Tuning a nanobody against a DUF2442 protein

The target is a DUF2442 domain-containing protein from Victivallis vadensis.

Target sequence: MKRPDWIVRKVEALEDYRLRLFFENGDCRIFDMKPYLDEFPWRPLRNRALFALAHVEGDSVGWTEDIDMAPELLFEASSPEPCEAVL

Starting nanobody: QVQLQESGGGLVQAGGSLRLSCAASGTTFSRDVAGWYRQAPGKERELVASINSGGHTNYADSVKGRFTISRDNAKNTVYLQMNSLKPEDTAVYYCAVIELRLSGDSYFAEYWGQGTQVTVSS

Residues are numbered sequentially along each chain, not by an antibody scheme. All structures and outcomes here come from computer prediction, with nothing measured at the bench.

The starting nanobody sits against a largely helical patch. Its Val33 (CDR1), Leu47 (framework), and Ser50 and Asn58 (CDR2) cover the target's Ala49, Leu50, Ala52 and Leu53. CDR3 meets the target's Arg43, Pro44, Asn47, Leu50 and Ile67, while the binder's Arg31 forms a salt bridge with target Asp66. This design is the current lead until a mutant outranks it.

1. N52L/I98M/L100R. In CDR2, Asn52 hydrogen-bonds to the backbone of target Trp63. In CDR3, Ile98 touches target Asn47 and Leu50, and Leu100 touches target Pro44, Leu50 and Ile67. The change seems to hurt predicted binding badly. No reliable pose emerges, though placing a charged arginine in a nonpolar patch is a plausible cause.

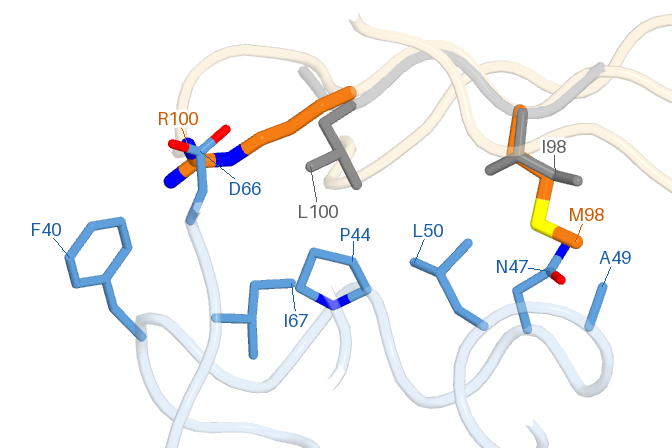
L100R and I98M near target Pro44, Asn47, Leu50 and Ile67, overlaid on the earlier pose, with old side chains gray, new ones orange and target residues blue. The close-ups each come from a single predicted structure, whose polar contacts are dashed; the discussion ignores those that don't recur across predictions.

2. G54N/F108R/E110D. Gly54 in CDR2 grazes target Glu65. In CDR3, Phe108 rests on target Pro44 and Asn47, and Glu110 hydrogen-bonds to that asparagine. This mutant is a weaker predicted binder than the current lead. Its placement is uncertain, but arginine gives up the ring against the proline, and aspartate may be too short for the bond.

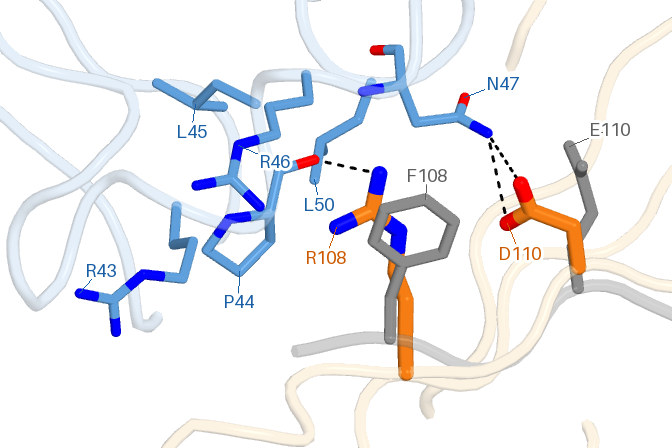
F108R and E110D with target Arg43, Pro44, Arg46 and Asn47.

3. N58V/Y107W. Asn58 lies against target Ala52 and Leu53, and CDR3's Tyr107 against target Arg43. Binding is expected to stay level with the current lead. Both new side chains keep the same partners, suggesting that a compact valine and a larger ring can be accommodated. Neither edit is kept.

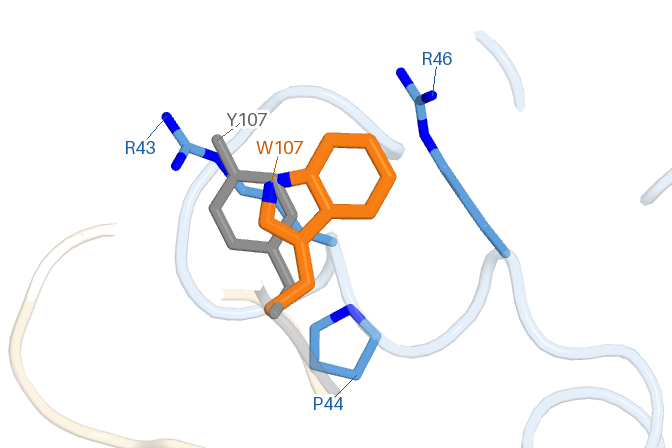
Y107W with target Arg43, Pro44 and Arg46.

4. N58W/E110Y. Asn58 meets target Ala52 and Leu53, while Glu110 bonds to target Asn47. Incorporating these edits is predicted to reduce affinity sharply. The model cannot place the mutant with confidence. Tryptophan may be too bulky against the helix, and losing the glutamate could also matter.

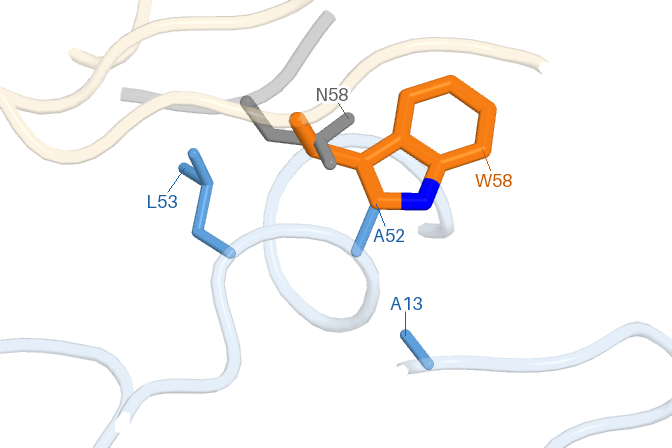
N58W with target Ala13, Ala52 and Leu53.

5. S50Y/S53N. In CDR2, Ser50 touches target Ala49 and Leu53 and hydrogen-bonds to the alanine's backbone, while Ser53 brushes target Glu65. The modelled hold is neither tighter nor looser. Tyr50 keeps the packing without the bond, and Asn53 bonds to the target's Glu65 backbone and Asp66, but the binder's Arg31 loses its salt bridge. Gains and losses may cancel, and the lead stays.

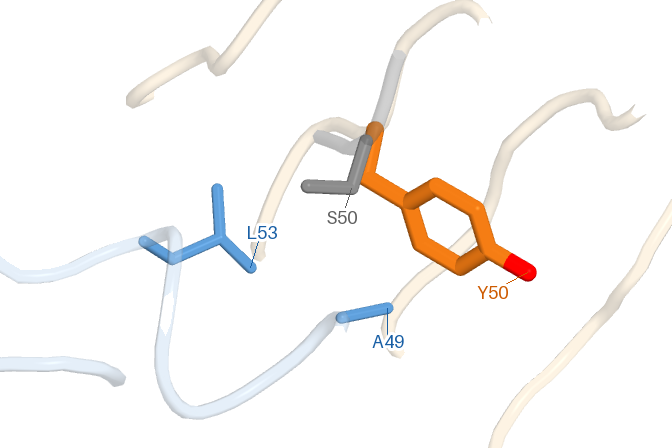
S50Y with target Ala49 and Leu53.

6. N52Y/N58Q. Asn52 bonds to the backbone of target Trp63, and Asn58 contacts target Ala52 and Leu53. The mutant is predicted to bind far less strongly than the current lead. There is no dependable structure to inspect, but both side chains grow, which may crowd CDR2 off the surface.

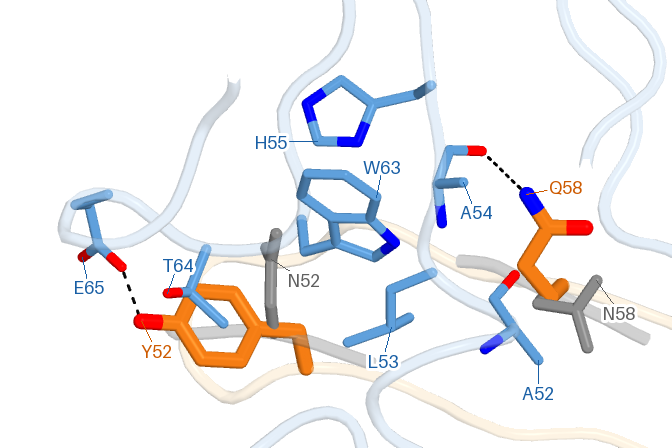
N52Y and N58Q with target Ala52, Leu53, His55 and Trp63.

7. S50L/N58D. Ser50 bonds to the backbone of target Ala49 and, like Asn58, touches target Leu53. The change seems to hurt predicted binding, and the pose becomes unreliable. Since tyrosine was tolerated at 50 without that bond, a new charge against the nonpolar helix face is the more tempting explanation.

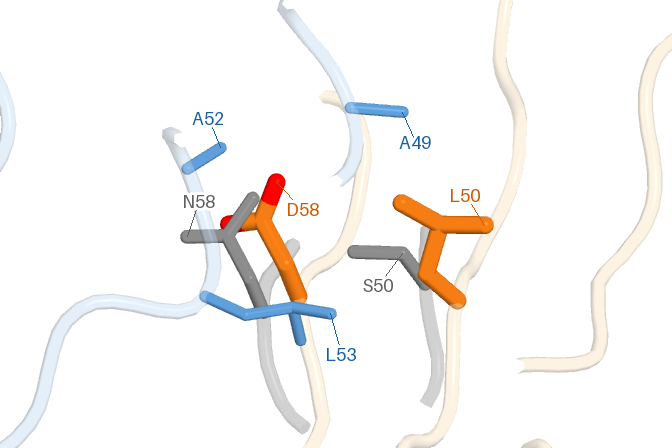
S50L and N58D with target Ala49, Ala52 and Leu53.

8. I98V/D105S/F108Y. Within CDR3, Ile98 touches target Asn47 and Leu50, Asp105 has no lasting partner, and Phe108 covers target Pro44 and Asn47. This mutant is a stronger predicted binder and becomes the current lead. Val98 keeps target Leu50, while Tyr108 stays on the proline and adds a hydrogen bond to target Asn47. The binder's Tyr107 leaves target Arg43, but its Leu102 reaches target Phe40 and Ile67, so the whole loop may be seated better.

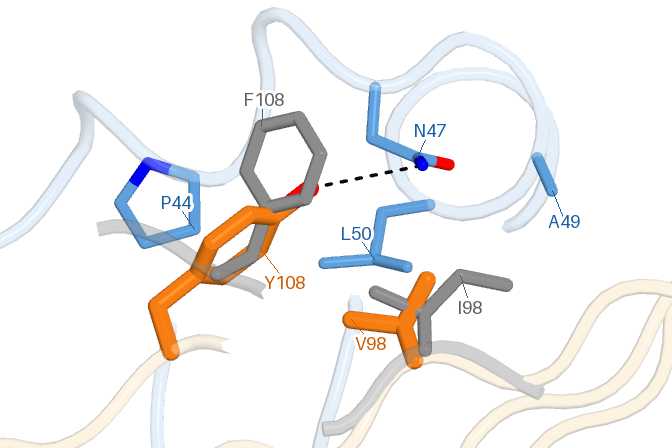
F108Y and I98V with target Pro44, Asn47, Ala49 and Leu50.

9. T57V/N58I. In CDR2, Thr57 skims target Leu53 and Asn58 rests on target Ala52. Binding is expected to fall far below the current lead's. No trustworthy pose is found. Valine was tolerated at 58 earlier, so isoleucine may be just too large, or the loss of the threonine hydroxyl may be responsible.

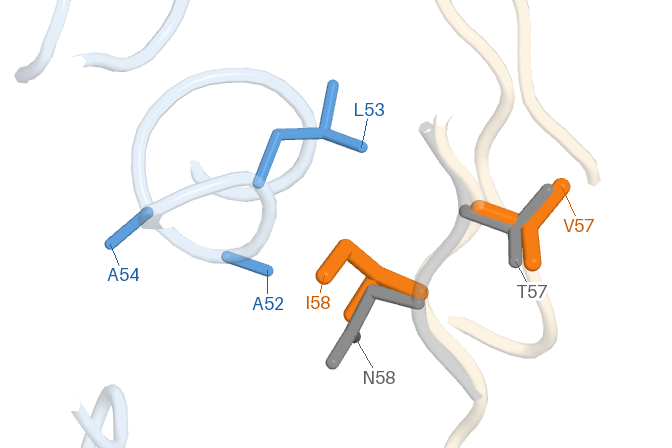
N58I and T57V overlaid on the earlier pose, with target Ala52, Leu53 and Ala54.

10. N52G/L100V. Asn52 bonds to the backbone of target Trp63, and Leu100 touches target Pro44 and Ile67. Incorporating these edits is predicted to boost affinity, making this the current lead. Gly52 gives up the bond and only grazes target Leu53, while Val100 keeps the proline. The binder's Val33 gains target Ala49 and its Leu102 gains target Pro41, so smaller side chains may let their neighbors settle closer.

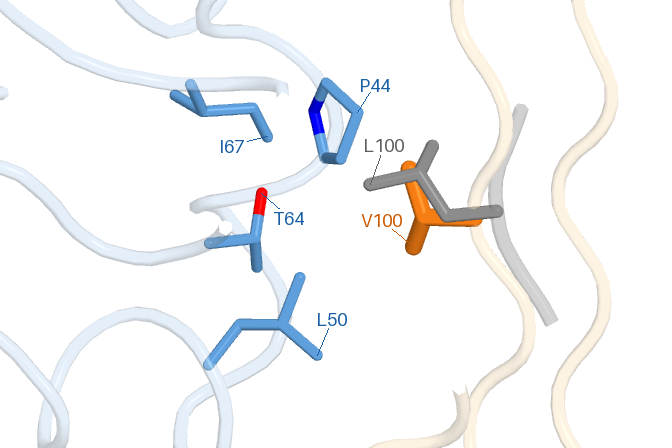
L100V with target Pro44, Leu50, Thr64 and Ile67.

11. T57L/V98Y/L102V. Thr57 brushes target Leu53, Val98 touches target Leu50, and CDR3's Leu102 lies among target Phe40, Pro41, Asp66 and Ile67. The modelled hold is looser. Tyr98 adds target Asn47 and Ala49, and Val102 keeps its partners and adds a backbone bond to target Asp66. However, the binder's Val33 loses target Ala49, and its Asn58 loses a bond to the backbone of target Ala52. The tyrosine may be wedging the surfaces apart.

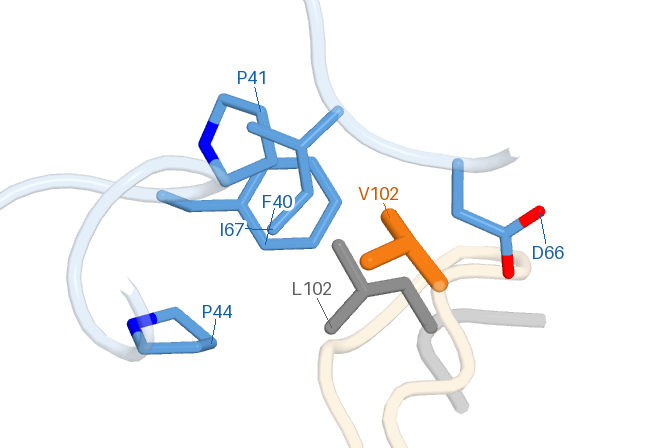
L102V with target Phe40, Pro41, Asp66 and Ile67.

12. N58A/L102M. Asn58 touches target Ala52 and bonds to its backbone, while Leu102 meets target Phe40, Pro41, Asp66 and Ile67. The mutant is predicted to bind more strongly and takes over as the current lead. Ala58 contacts both target Ala52 and Leu53, and Met102 keeps just the three nonpolar partners. A closer nonpolar fit seems to outweigh the lost hydrogen bonds, including one from the binder's His56 to target His55.

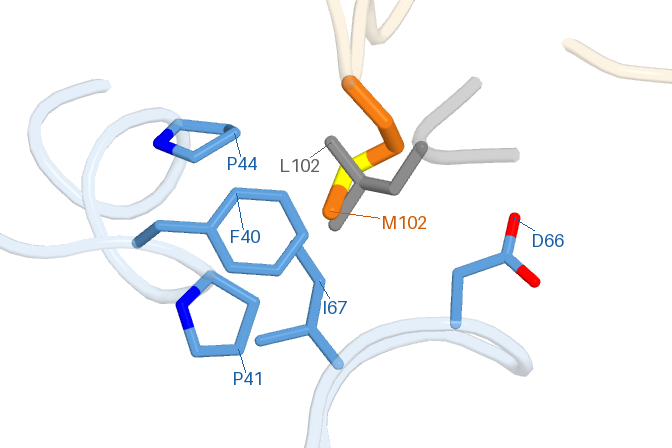
L102M with target Phe40, Pro41, Asp66 and Ile67.

13. G52L/V100I. Gly52 lies at the edge of target Leu53, and Val100 sits on target Pro44 and Leu50. The change seems to hurt predicted binding. Leu52 presses on target Leu53 and Ile100 keeps both partners, but the binder's Val98 loses target Leu50 and its Tyr108 loses target Pro44. The added bulk may lift these neighbors away, even as Tyr107 picks up target Arg46.

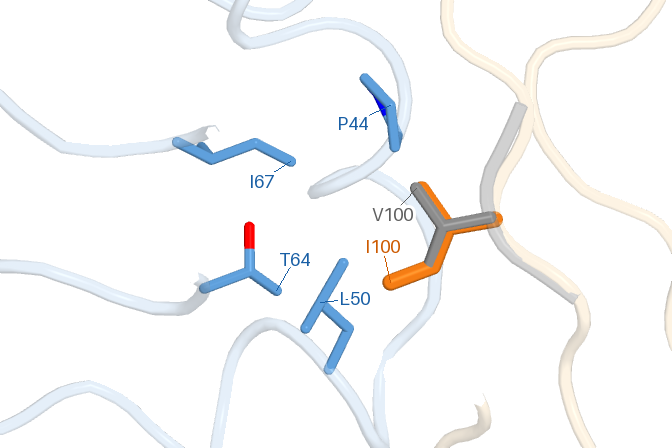
V100I with target Pro44, Leu50, Thr64 and Ile67.

14. G54R/A109R. Neither Gly54 in CDR2 nor Ala109 in CDR3 has a stable target contact. This mutant is predicted to be about as effective a binder as the current lead, which stays. Arg54 forms a salt bridge with target Glu57 and touches target Glu65, while Arg109 finds no partner. A salt bridge at the rim may add little because water competes for both charges.

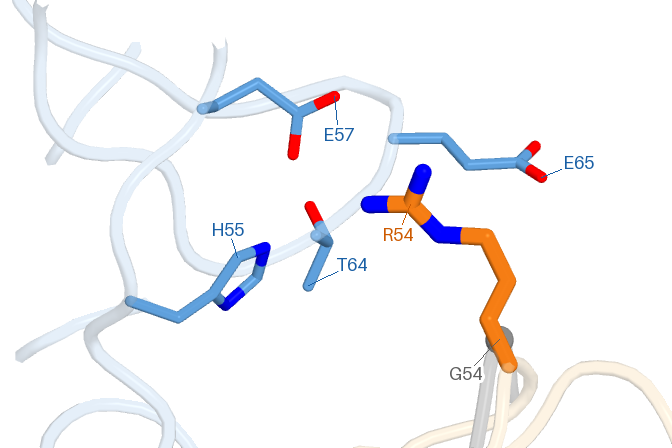
G54R with target His55, Glu57, Thr64 and Glu65.

15. A34L/S103G/S106A. Ala34 in CDR1 and Ser103 and Ser106 in CDR3 make no consistent contact with the target. Binding is expected to drop steeply relative to the current lead. Of the new residues only Ala106 even grazes the target, at Asp66, yet the pose shifts. Despite new contacts elsewhere, the binder's Val33 loses target Ala49 and Leu53, and its Val100 loses target Pro44. The edited positions may support the shape of the loops.

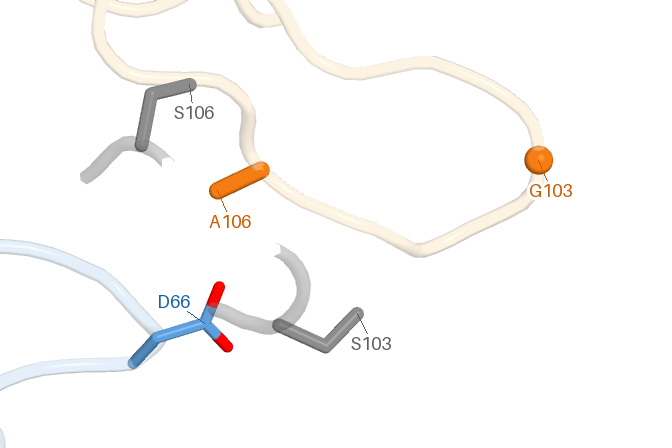
S106A and S103G near target Asp66, with the old binder overlaid on the new pose.

16. V33W/V98L. Val33 touches target Ala49, Leu50 and Leu53, and Val98 touches target Asn47 and Leu50. Incorporating these edits is predicted to reduce affinity greatly. No convincing pose remains. Both valines meet the same target leucine, where there is probably little room for larger side chains.

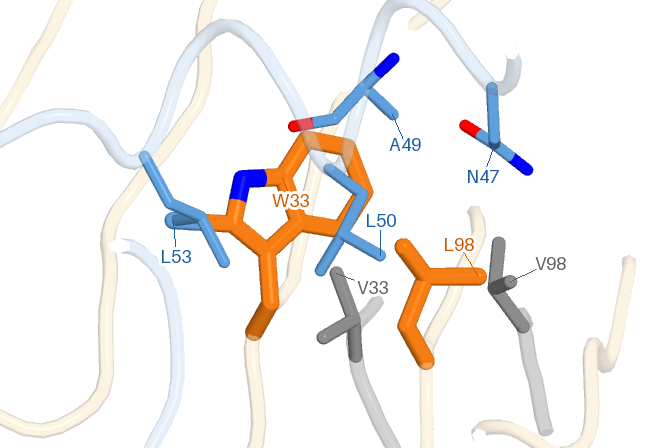
V33W and V98L with target Asn47, Ala49, Leu50 and Leu53.

17. T57D/A58L. Thr57 skims target Leu53, and Ala58 fits against target Ala52 and Leu53. The modelled hold is much looser. Leu58 retains only the alanine and the binder's Val33 loses target Ala49, though its Arg31 gains a salt bridge with target Glu65. Leucine may prop CDR2 away from the helix, and the new charge at 57 could contribute.

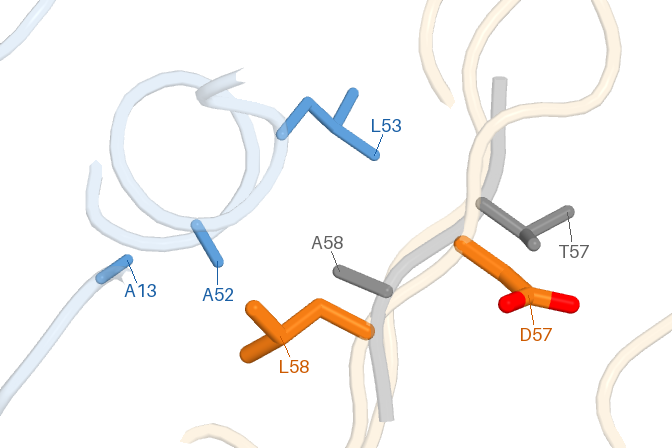
A58L and T57D with target Ala13, Ala52 and Leu53.

18. I51L/G52S/Y108E. In CDR2, Ile51 and Gly52 both brush target Leu53, while Tyr108 spans target Pro44, Arg46 and Asn47. The mutant is predicted to bind less strongly than the current lead. Ser52 touches target Leu53 more fully, but Glu108 keeps only the proline and forms no salt bridge with the nearby arginines. The binder's Val100 also loses target Leu50, and its Met102 loses target Ile67, suggesting that the ring helps seat CDR3.

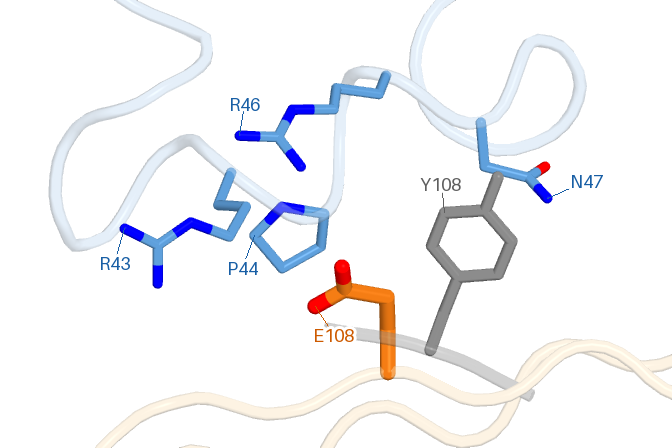
Y108E with target Arg43, Pro44, Arg46 and Asn47.

19. A58M/Y108L. Ala58 contacts target Ala52 and Leu53, and Tyr108 contacts target Pro44, Arg46 and Asn47. The change seems to hurt predicted binding severely. Met58 keeps only the alanine, Leu108 keeps only the proline, and the binder's Val98 loses target Leu50. Extra length at 58 and the missing ring at 108 could each be responsible.

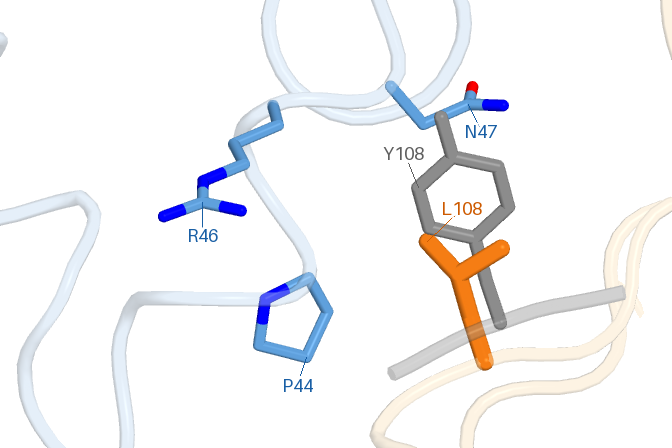
Y108L with target Pro44, Arg46 and Asn47.

The best design is mutant 12, which carries N52G/N58A/I98V/L100V/L102M/D105S/F108Y. It is predicted to bind far better than the starting nanobody, with a confidently modelled interface.

Final sequence: QVQLQESGGGLVQAGGSLRLSCAASGTTFSRDVAGWYRQAPGKERELVASIGSGGHTAYADSVKGRFTISRDNAKNTVYLQMNSLKPEDTAVYYCAVVEVRMSGSSYYAEYWGQGTQVTVSS

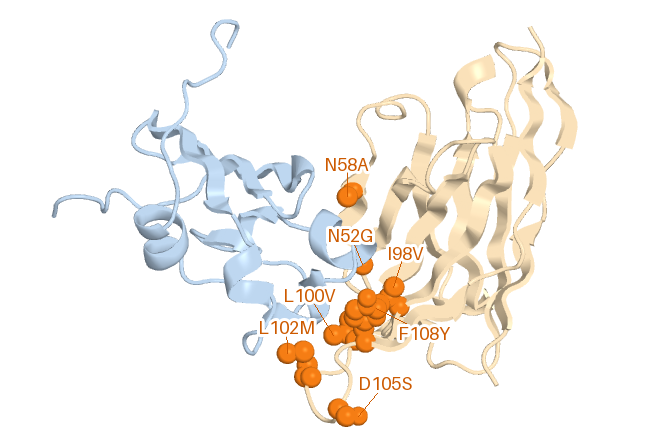
The final complex, with the target pale blue, the binder pale orange and side chains that differ from the start as orange spheres.

So what does this target want? Every mutant combines edits, so the preferences at individual positions are inferences. The predictions favor compact side chains over the target's Ala49, Leu50, Ala52 and Leu53: valine at binder positions 33, 98 and 100, alanine at 58, and glycine at the adjoining 52. The binder's Leu47 and Ser50 complete that patch, with the serine bonding to the backbone of target Ala49, and its His56 rests on target His55.

Further along CDR3, the predictions favor larger groups. Methionine at 102 reaches target Phe40, Pro41 and Ile67. An aromatic ring at 107 lies against target Arg43, and tyrosine at 108 covers target Pro44, Arg46 and Asn47. The binder's Glu110 supplies a hydrogen bond to that asparagine.

They disfavor added bulk at binder positions 33, 52, 58, 98 and 100, charges against the nonpolar patch, and removal of the ring at 108. Every mutant replacing the binder's Thr57 also fares worse, and even residues with no target contact can be risky to change. Extra polar bonds at the rim bring no predicted gain here, while a close fit on the helices seems to matter most.